Designing a nanobody against UPF0125 protein C7S18_01770 from Ahniella

An acidic surface made mostly of loops is an awkward thing to bind. Its carboxylates are comfortable in water, so a binder that covers them must offer something in return, while also fitting the exposed backbone and nonpolar side chains between them. This is the problem posed by the site on UPF0125 protein C7S18_01770 from Ahniella, approached here with a nanobody (VHH) of 113 residues. All structures and effects described here are predictions from a structural model, and none has been verified by experiment.

Target sequence, possibly a single domain of the protein: MLSVQIVYALPDRVWQQTLVVPEGSVLADAVQASNMLEACPETGDWATRVGIHGRRVAPETKLRDQDRIEIYRPLLIDPKDARRQRASRLRHKRA

Starting nanobody: EVQLVESGGGVVQPGGSLRLSCVASRITFSRSDFAWYRQTPGNQRDWLATIGSRGDALYADSVKGRFTVSRDNAKNTVYLQMNSLRPEDTALYYCRDYRTGYWGQGTLVTVSS

Predicted starting complex, target first:
Amino acid sequence: MLSVQIVYALPDRVWQQTLVVPEGSVLADAVQASNMLEACPETGDWATRVGIHGRRVAPETKLRDQDRIEIYRPLLIDPKDARRQRASRLRHKRA
Amino acid sequence: EVQLVESGGGVVQPGGSLRLSCVASRITFSRSDFAWYRQTPGNQRDWLATIGSRGDALYADSVKGRFTVSRDNAKNTVYLQMNSLRPEDTALYYCRDYRTGYWGQGTLVTVSS
């Protein structure tokens, strides 16, 4: 059994939980076993923004005892900037 | 509840391309993260790509540059475009909803050597 911690720094609070998971569990298994998805129901886009001890990792990363799992907030993009970025990637060239 | 149905698998020659689809039955599709995995008999499922609810993507090194994950929220569908296919890409391909943990039943891709 591994003891791991999940930390999620929200804009106005920090949610965290310590839990015990079987050896061989991956990061996504710990999140599924935790209360995070129920306690933070507006959380989307978490699986592309996870880390362990400050290093970004894939959600299938194998856990070790005492791992601190970090869920990062999404990068907020100004809607104008997002539209401008998409428009600049479009090629309006009609050959 | 989320139900995931993969499709688009088939038999292709090496160097060929396929586009897989995963249709999700859920009104909150736009808030879910999805991933593609594949599995060969007797092995664990291998993660390939993840796409976030905002459209950002992560890829395993083994498929980076060859596979592209995308989504169409209006159609509740996640796609995996697979290019430059190799015999070792032969597998059962699954999508997963990271919000619920549910898996689809898979779609078979065979790349004939």
């Amino acid at each position: 059994m591994l003891s791991v911690q999940i930390v999620y720094a929200l804009p106005d609070r920090v949610w965290q939980q310590t839990l015990v998971v079987p050896e061989g569990s991956v990061l996504a298994d710990a999140v599924q076993a935790s209360n995070m998805l129920e306690a933070c129901p507006e959380t989307g886009d978490w699986a592309t923004r996870v880390g362990i001890h400050g290093r970004r990792v894939a959600p299938e990363t194998k856990l070790r005892d005492q791992d601190r799992i970090e869920i990062y907030r999404p990068l907020l993009i100004d809607p104008k900037d997002a539209r401008r970025q998409r428009a600049s990637r479009l090629r309006h060239k009609r050959a | 509840e989320v139900q995931l149905v993969e499709s688009g698998g088939g038999v292709v020659q090496p160097g060929g391309s396929l586009r897989l689809s995963c249709v999700a039955s859920r009104i909150t599709f736009s808030r879910s993260d999805f991933a593609w995995y594949r599995q060969t008999p007797g092995n664990q499922r291998d993660w390939l790509a993840t796409i976030g609810s905002r459209g950002d993507a992560l890829y395993a090194d083994s498929v980076k540059g060859r596979f592209t994950v995308s989504r169409d929220n209006a159609k509740n569908t996640v796609y995996l475009q697979m290019n430059s296919l190799r015999p070792e890409d032969t597998a059962l391909y699954y999508c997963r909803d990271y919000r619920t943990g549910y898996w689809g039943q898979g779609t078979l891709v065979t790349v004939s050597s």

Residues are numbered sequentially along each chain, without an antibody numbering scheme. On the target, A28, D29, Q32 and L37 lie in helices, while the stretch from P41 to R49 and the short run of A58, P59 and E60 lie in loops. In the starting model, the nanobody's CDR1 and CDR2 meet target residues D45 to T48, its framework W47 rests on target A58 and E60, and its CDR3 reaches target A28, Q32, W46, A47 and P59.

Each step makes one swap in the nanobody and compares the variant with the parent sequence, meaning the best design up to that point. A variant becomes the new parent only if it is predicted to improve on it.

The first step is G52P in CDR2, and the variant shows reduced predicted binding to the target. Binder G52 only grazes target D45 and T48, and with proline there the model cannot place the nanobody reliably. Since little direct contact is at stake, the cause may lie in the backbone, where proline forbids many conformations open to glycine. The parent is kept.

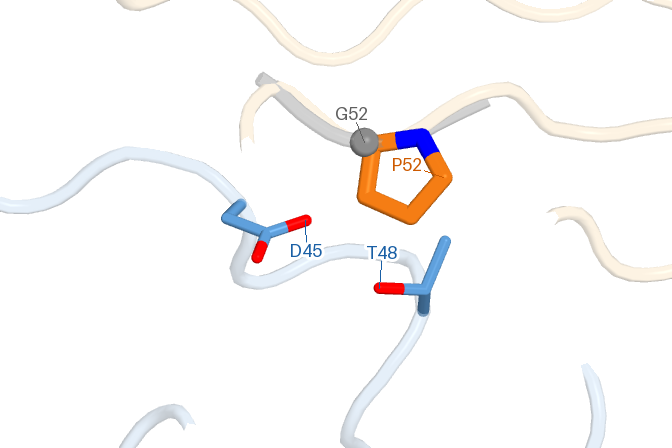
G52P laid onto the parent's pose near target D45 and T48, with the old side chain in gray, the new one in orange and target residues in blue. Each close-up shows one of several predicted models, with close polar atoms joined by dashes; the text goes by what most predictions agree on, which may be fewer bonds.

S53R, one position along in CDR2, likely gives a poorer binder than the parent sequence. The serine hydrogen-bonds to the backbone of target D45, whereas the arginine variant has no dependable bound arrangement. A positive charge might seem to suit an acidic loop, but arginine is probably too bulky for this spot. Serine stays.

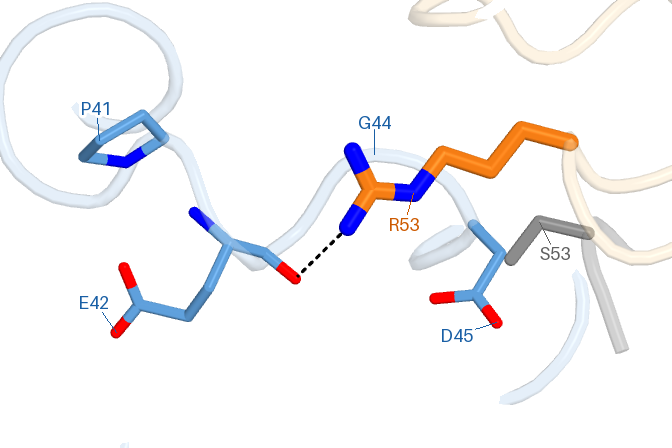
S53R beside target P41, E42, G44 and D45.

Relative to the parent, R54S in CDR2 is not predicted to alter the association appreciably. The arginine lies against target D45, and the serine instead hydrogen-bonds to D45 through both its side chain and its backbone. Elsewhere, binder R96 gains a salt bridge with target D29. The old and new contacts appear to be of similar worth, and the swap is not adopted.

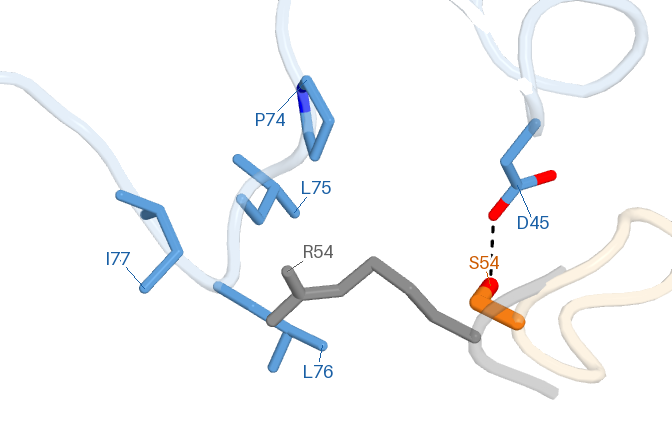
R54S with target D45 and the stretch from P74 to I77.

Next to the parent, the CDR1 variant D33S is expected to bind about equally well. The aspartate hydrogen-bonds to the backbone of target D45, W46 and A47 and fits against D45 and A47, but it also brings its negative charge close to that of D45. Serine merely brushes this loop. Relief from the repulsion may offset the lost hydrogen bonds. The parent retains D33.

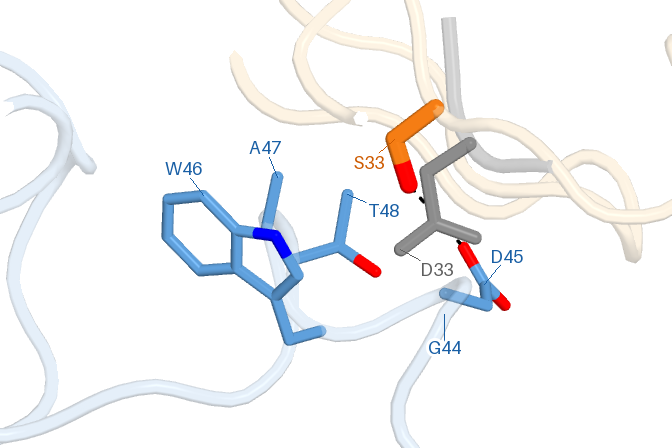
D33S facing the target loop from G44 to T48.

The S53A variant shows essentially unchanged predicted binding. The serine's hydrogen bond to the target D45 backbone gives way to simple contact between the alanine and D45. Together with the arginine result, this suggests that small size matters more than a hydroxyl at this CDR2 position. The parent is unchanged.

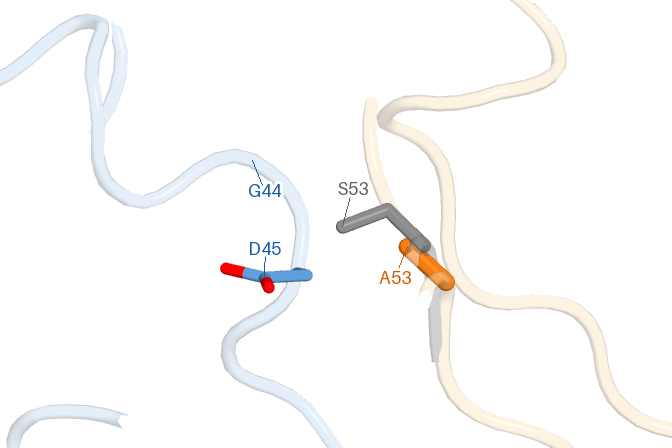
S53A next to target G44 and D45.

G101R in CDR3 likely makes a better binder than the parent. Both glycine and arginine make only glancing contact with target Q32, so the local contacts do not explain the gain. The differences appear elsewhere: binder R31 forms a backbone-to-backbone hydrogen bond with target D45, binder R96 hydrogen-bonds to Q32, and binder R54 moves near the like-charged target R49. Extra positive charge facing an acidic surface may also help. G101R is carried forward.

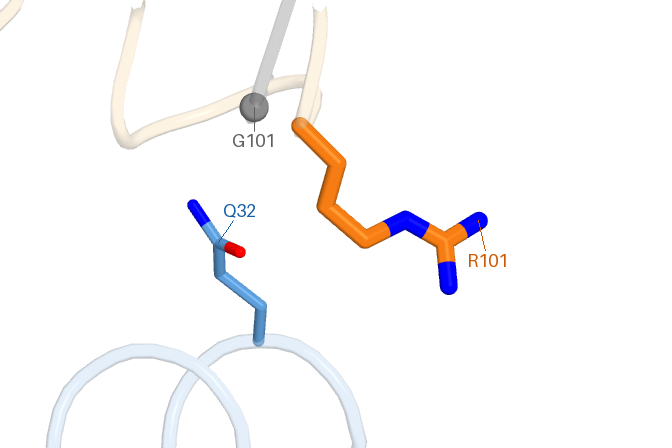
G101R near target Q32.

Relative to this new parent, Y98V in CDR3 greatly weakens the predicted association. The tyrosine nestles against target A28, W46, A47 and P59, with hydrogen bonds from its backbone to Q32 and from its side chain to E60. With valine, the model finds no convincing complex. A short, branched side chain presumably cannot span this nonpolar patch, and it has no hydroxyl to offer E60. Tyrosine is retained.

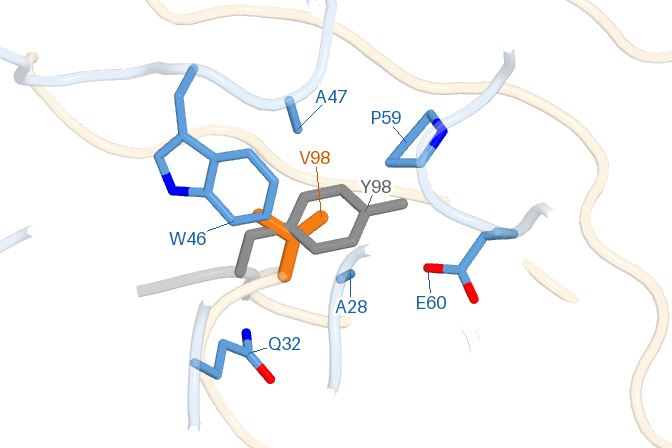
Y98V overlaid on the parent's pose, among target A28, Q32, W46, A47, P59 and E60.

Next to the same parent, the Y98Q variant is predicted to bind far worse, again with no trustworthy placement. Glutamine is longer than valine and can form hydrogen bonds, but it lacks the broad ring that tyrosine sets against target W46 and P59. The two results suggest that neither nonpolar character nor hydrogen bonding alone can replace tyrosine. The swap is dropped.

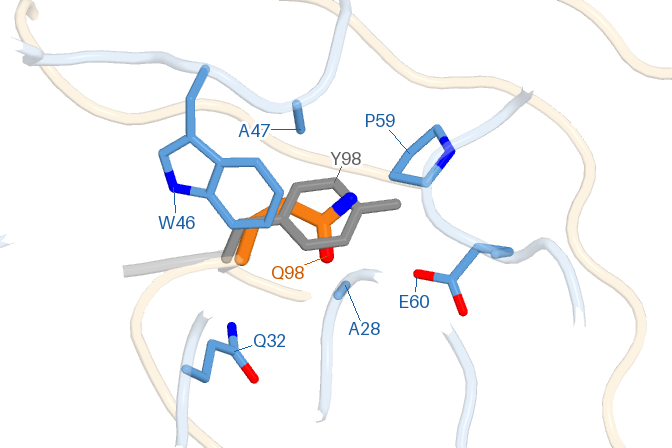
Y98Q overlaid on the parent's pose, with target A28, Q32, W46, A47, P59 and E60.

The CDR2 variant T50N shows sharply reduced predicted binding. In the current parent the threonine leans on target P59, and with asparagine the binding mode becomes uncertain. Asparagine trades a methyl-bearing, branched side chain for a polar amide, probably a poor partner for the proline ring. T50 stays.

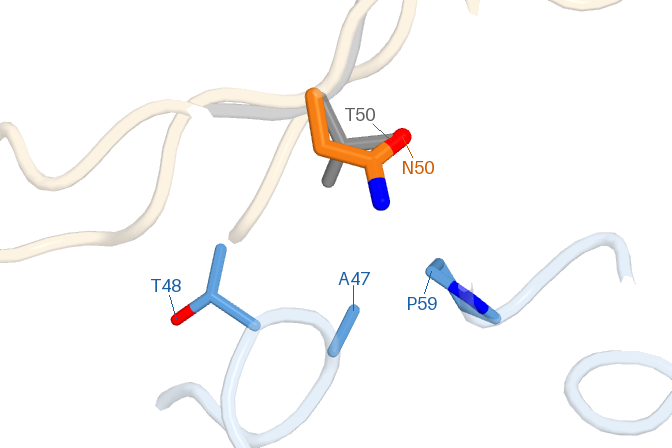
T50N superimposed on the parent's pose, near target A47, T48 and P59.

R96G in CDR3 likely yields a better binder than the parent. The arginine has salt bridges with target D29 and E60 and a hydrogen bond to Q32, while the glycine makes no lasting contact. However, binder R101 now takes over the salt bridges to D29 and E60. The gain comes despite the loss of hydrogen bonds from binder R31 to the target D45 backbone, from the Y98 backbone to Q32, and from binder R99 to the target G44 backbone. One reading is that the two arginines compete for the same carboxylates, and that R101 serves them better once it has room. The parent now carries G101R/R96G.

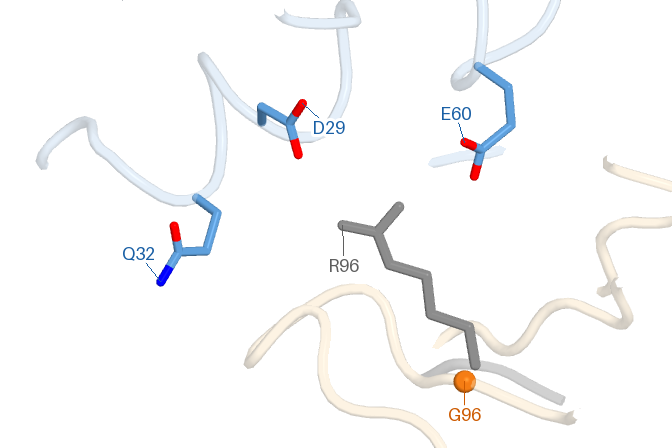
R96G with target D29, Q32 and E60.

Relative to that parent, L58G in CDR2 is predicted to weaken the association severely. Binder L58 sits against target T48, and without its side chain the model cannot settle on a complex. Glycine removes the nonpolar contact and loosens the backbone, either of which could contribute. Leucine is kept.

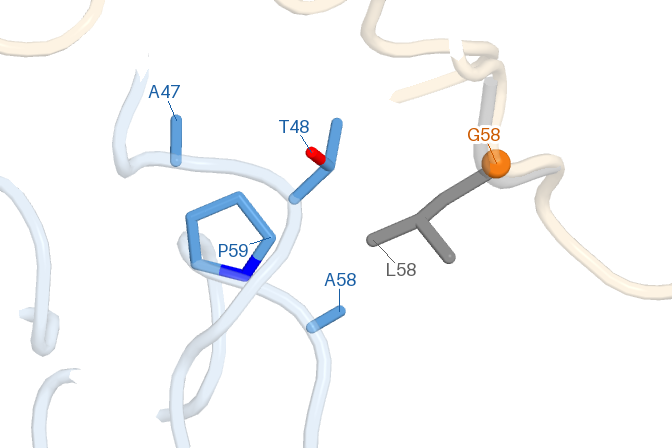
L58G laid onto the parent's pose, facing target A47, T48, A58 and P59.

Next to the parent, the R101G variant is expected to bind much worse. The arginine now lies along target A28 and Q32 and pairs with D29 and E60, and restoring glycine leaves no reliable bound structure. This does not return to the starting design, because R96 is also gone. With neither arginine present, the acidic pair probably lacks a positive partner. R101 remains.

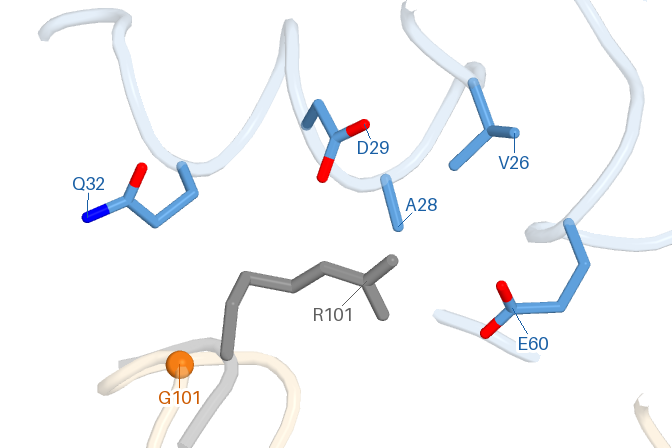
R101G laid onto the parent's pose, near target V26, A28, D29, Q32 and E60.

Y98V, tried again in the G101R/R96G background, shows a large drop in predicted binding. Here the tyrosine contacts target A28, W46, A47 and P59, and both rests on and hydrogen-bonds to E60. The valine variant once more lacks a credible placement, so the rearranged salt bridges do not seem to lessen the need for the ring. The parent keeps Y98.

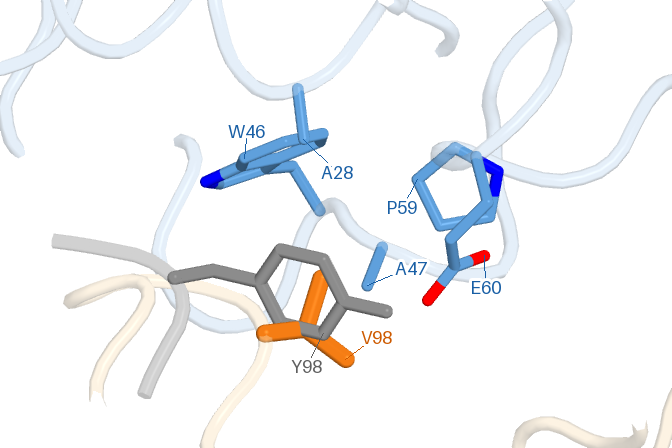
Y98V among target A28, W46, A47, P59 and E60.

R101L likely makes a far poorer binder than the parent, and the model gives it no well-defined complex. Leucine could in principle mimic the contact of the arginine's aliphatic stem with target A28 and Q32, but it cannot pair with D29 or E60. Taken with R101G, this points to the charged tip and its long reach as what this parent depends on. The swap is discarded.

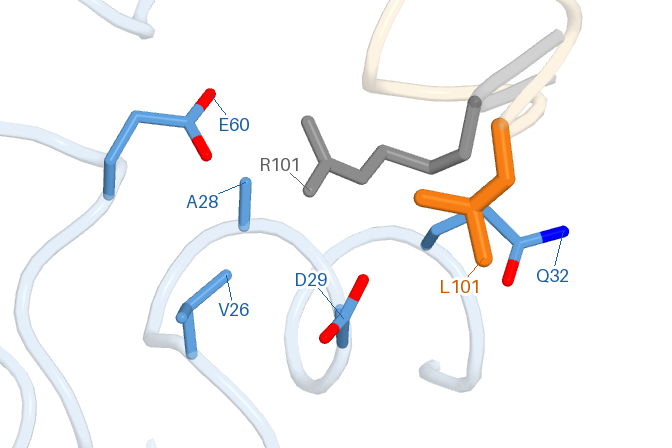
R101L superimposed on the parent's pose, with target V26, A28, D29, Q32 and E60.

Relative to the parent, L58Y strongly weakens the modelled association. The leucine's contact with target T48 gives way to an uncertain binding mode. Since both removing the side chain and enlarging it are costly, the position seems to need a particular shape, and a rigid ring may be too large. L58 is retained.

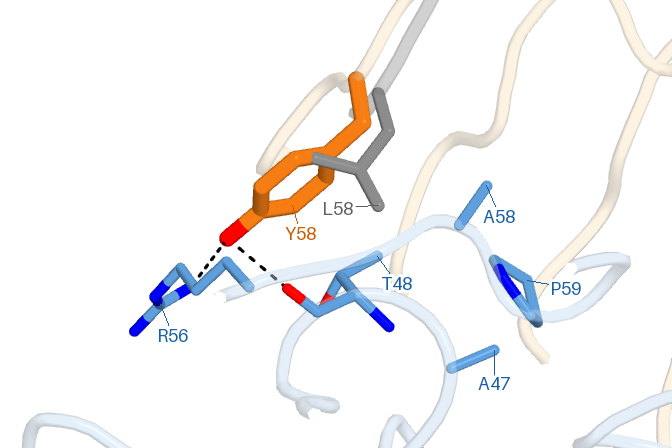
L58Y near target A47, T48, R56, A58 and P59.

Next to the parent, the L58S variant is predicted to bind far worse, also without a dependable placement. Serine could in principle hydrogen-bond to target T48, but it is short and polar and replaces little of the leucine's surface. The glycine, tyrosine and serine results all fit a preference for a medium-sized aliphatic side chain. The parent stands.

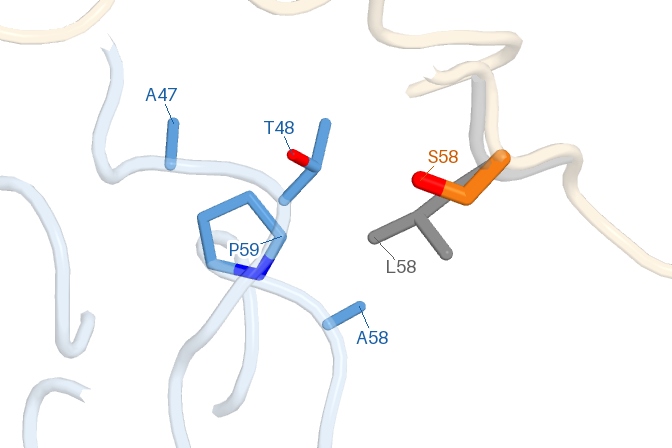
L58S overlaid on the parent's pose, beside target A47, T48, A58 and P59.

The S53G variant shows improved predicted binding. In this parent the CDR2 serine touches and hydrogen-bonds to target D45, whereas glycine hardly reaches it. The new contacts come from binder R31 in CDR1, which hydrogen-bonds to the backbone of target E42, settles against G44 and regains its backbone-to-backbone bond with D45. The added room or flexibility may let CDR1 approach the loop more closely, consistent with alanine being tolerated and arginine disfavored earlier. S53G joins the parent.

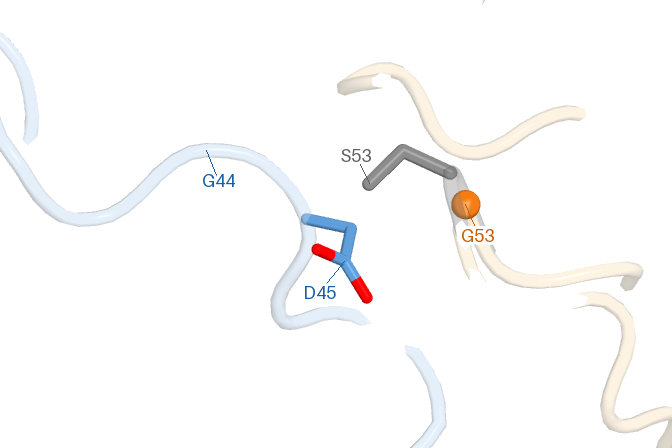
S53G beside target G44 and D45.

A35Y in CDR1 likely gives a poorer binder than the updated parent. Alanine and tyrosine alike only skim target E60, so the larger side chain gains no real contact, and binder R31 loses its fit against target G44. The ring may nudge CDR1 out of position, though the contacts do not establish this. The swap is not kept.

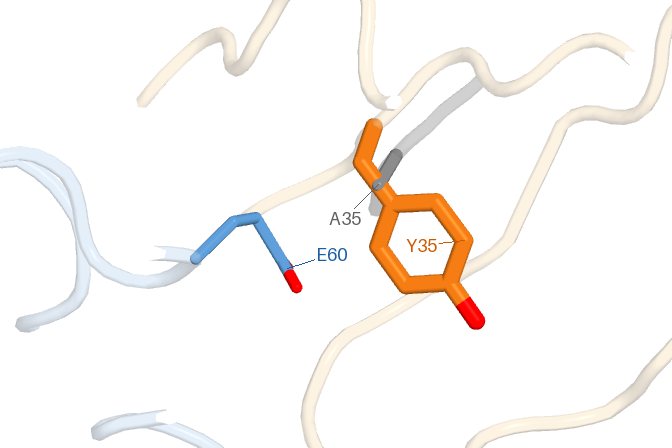
A35Y near target E60.

The best design overall is S53G/R96G/G101R. It is predicted to bind far better than the starting nanobody, and its interface is modelled with confidence.

Final nanobody: EVQLVESGGGVVQPGGSLRLSCVASRITFSRSDFAWYRQTPGNQRDWLATIGGRGDALYADSVKGRFTVSRDNAKNTVYLQMNSLRPEDTALYYCGDYRTRYWGQGTLVTVSS

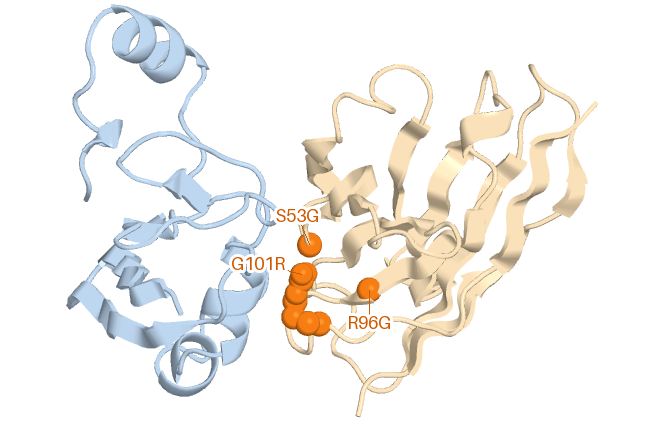
The whole final complex, with the target in pale blue, the binder in pale orange and the positions changed from the start as orange spheres.

For this target, the predictions favor an interface centered on CDR3. Binder position 98 is best as tyrosine, whose ring covers target A28, W46, A47 and P59 and whose hydroxyl reaches E60. Position 101 suits an arginine that pairs with target D29 and E60, with glycine at 96 apparently making way for it. On the CDR2 side, the model prefers leucine at 58, against target T48 and A58, and threonine over asparagine at 50, against P59. Glycine does best at 52 and 53, beside the target loop around D45, whose backbone is held by binder R31 and D33. Binder Y37 and W47 at target E60, D56 at T48 and R99 at L37 also make contact, but their importance is untested.

Positions 33 and 54 each tolerate serine in the starting background, with no predicted gain. The predictions disfavor proline at 52, bulky residues at 35 and 53, small or aromatic replacements at 58, loss of the ring at 98, and an uncharged residue at 101 once R96 is gone. They favor one well-placed arginine at the target's D29 and E60 over two arginines at 96 and 101 together.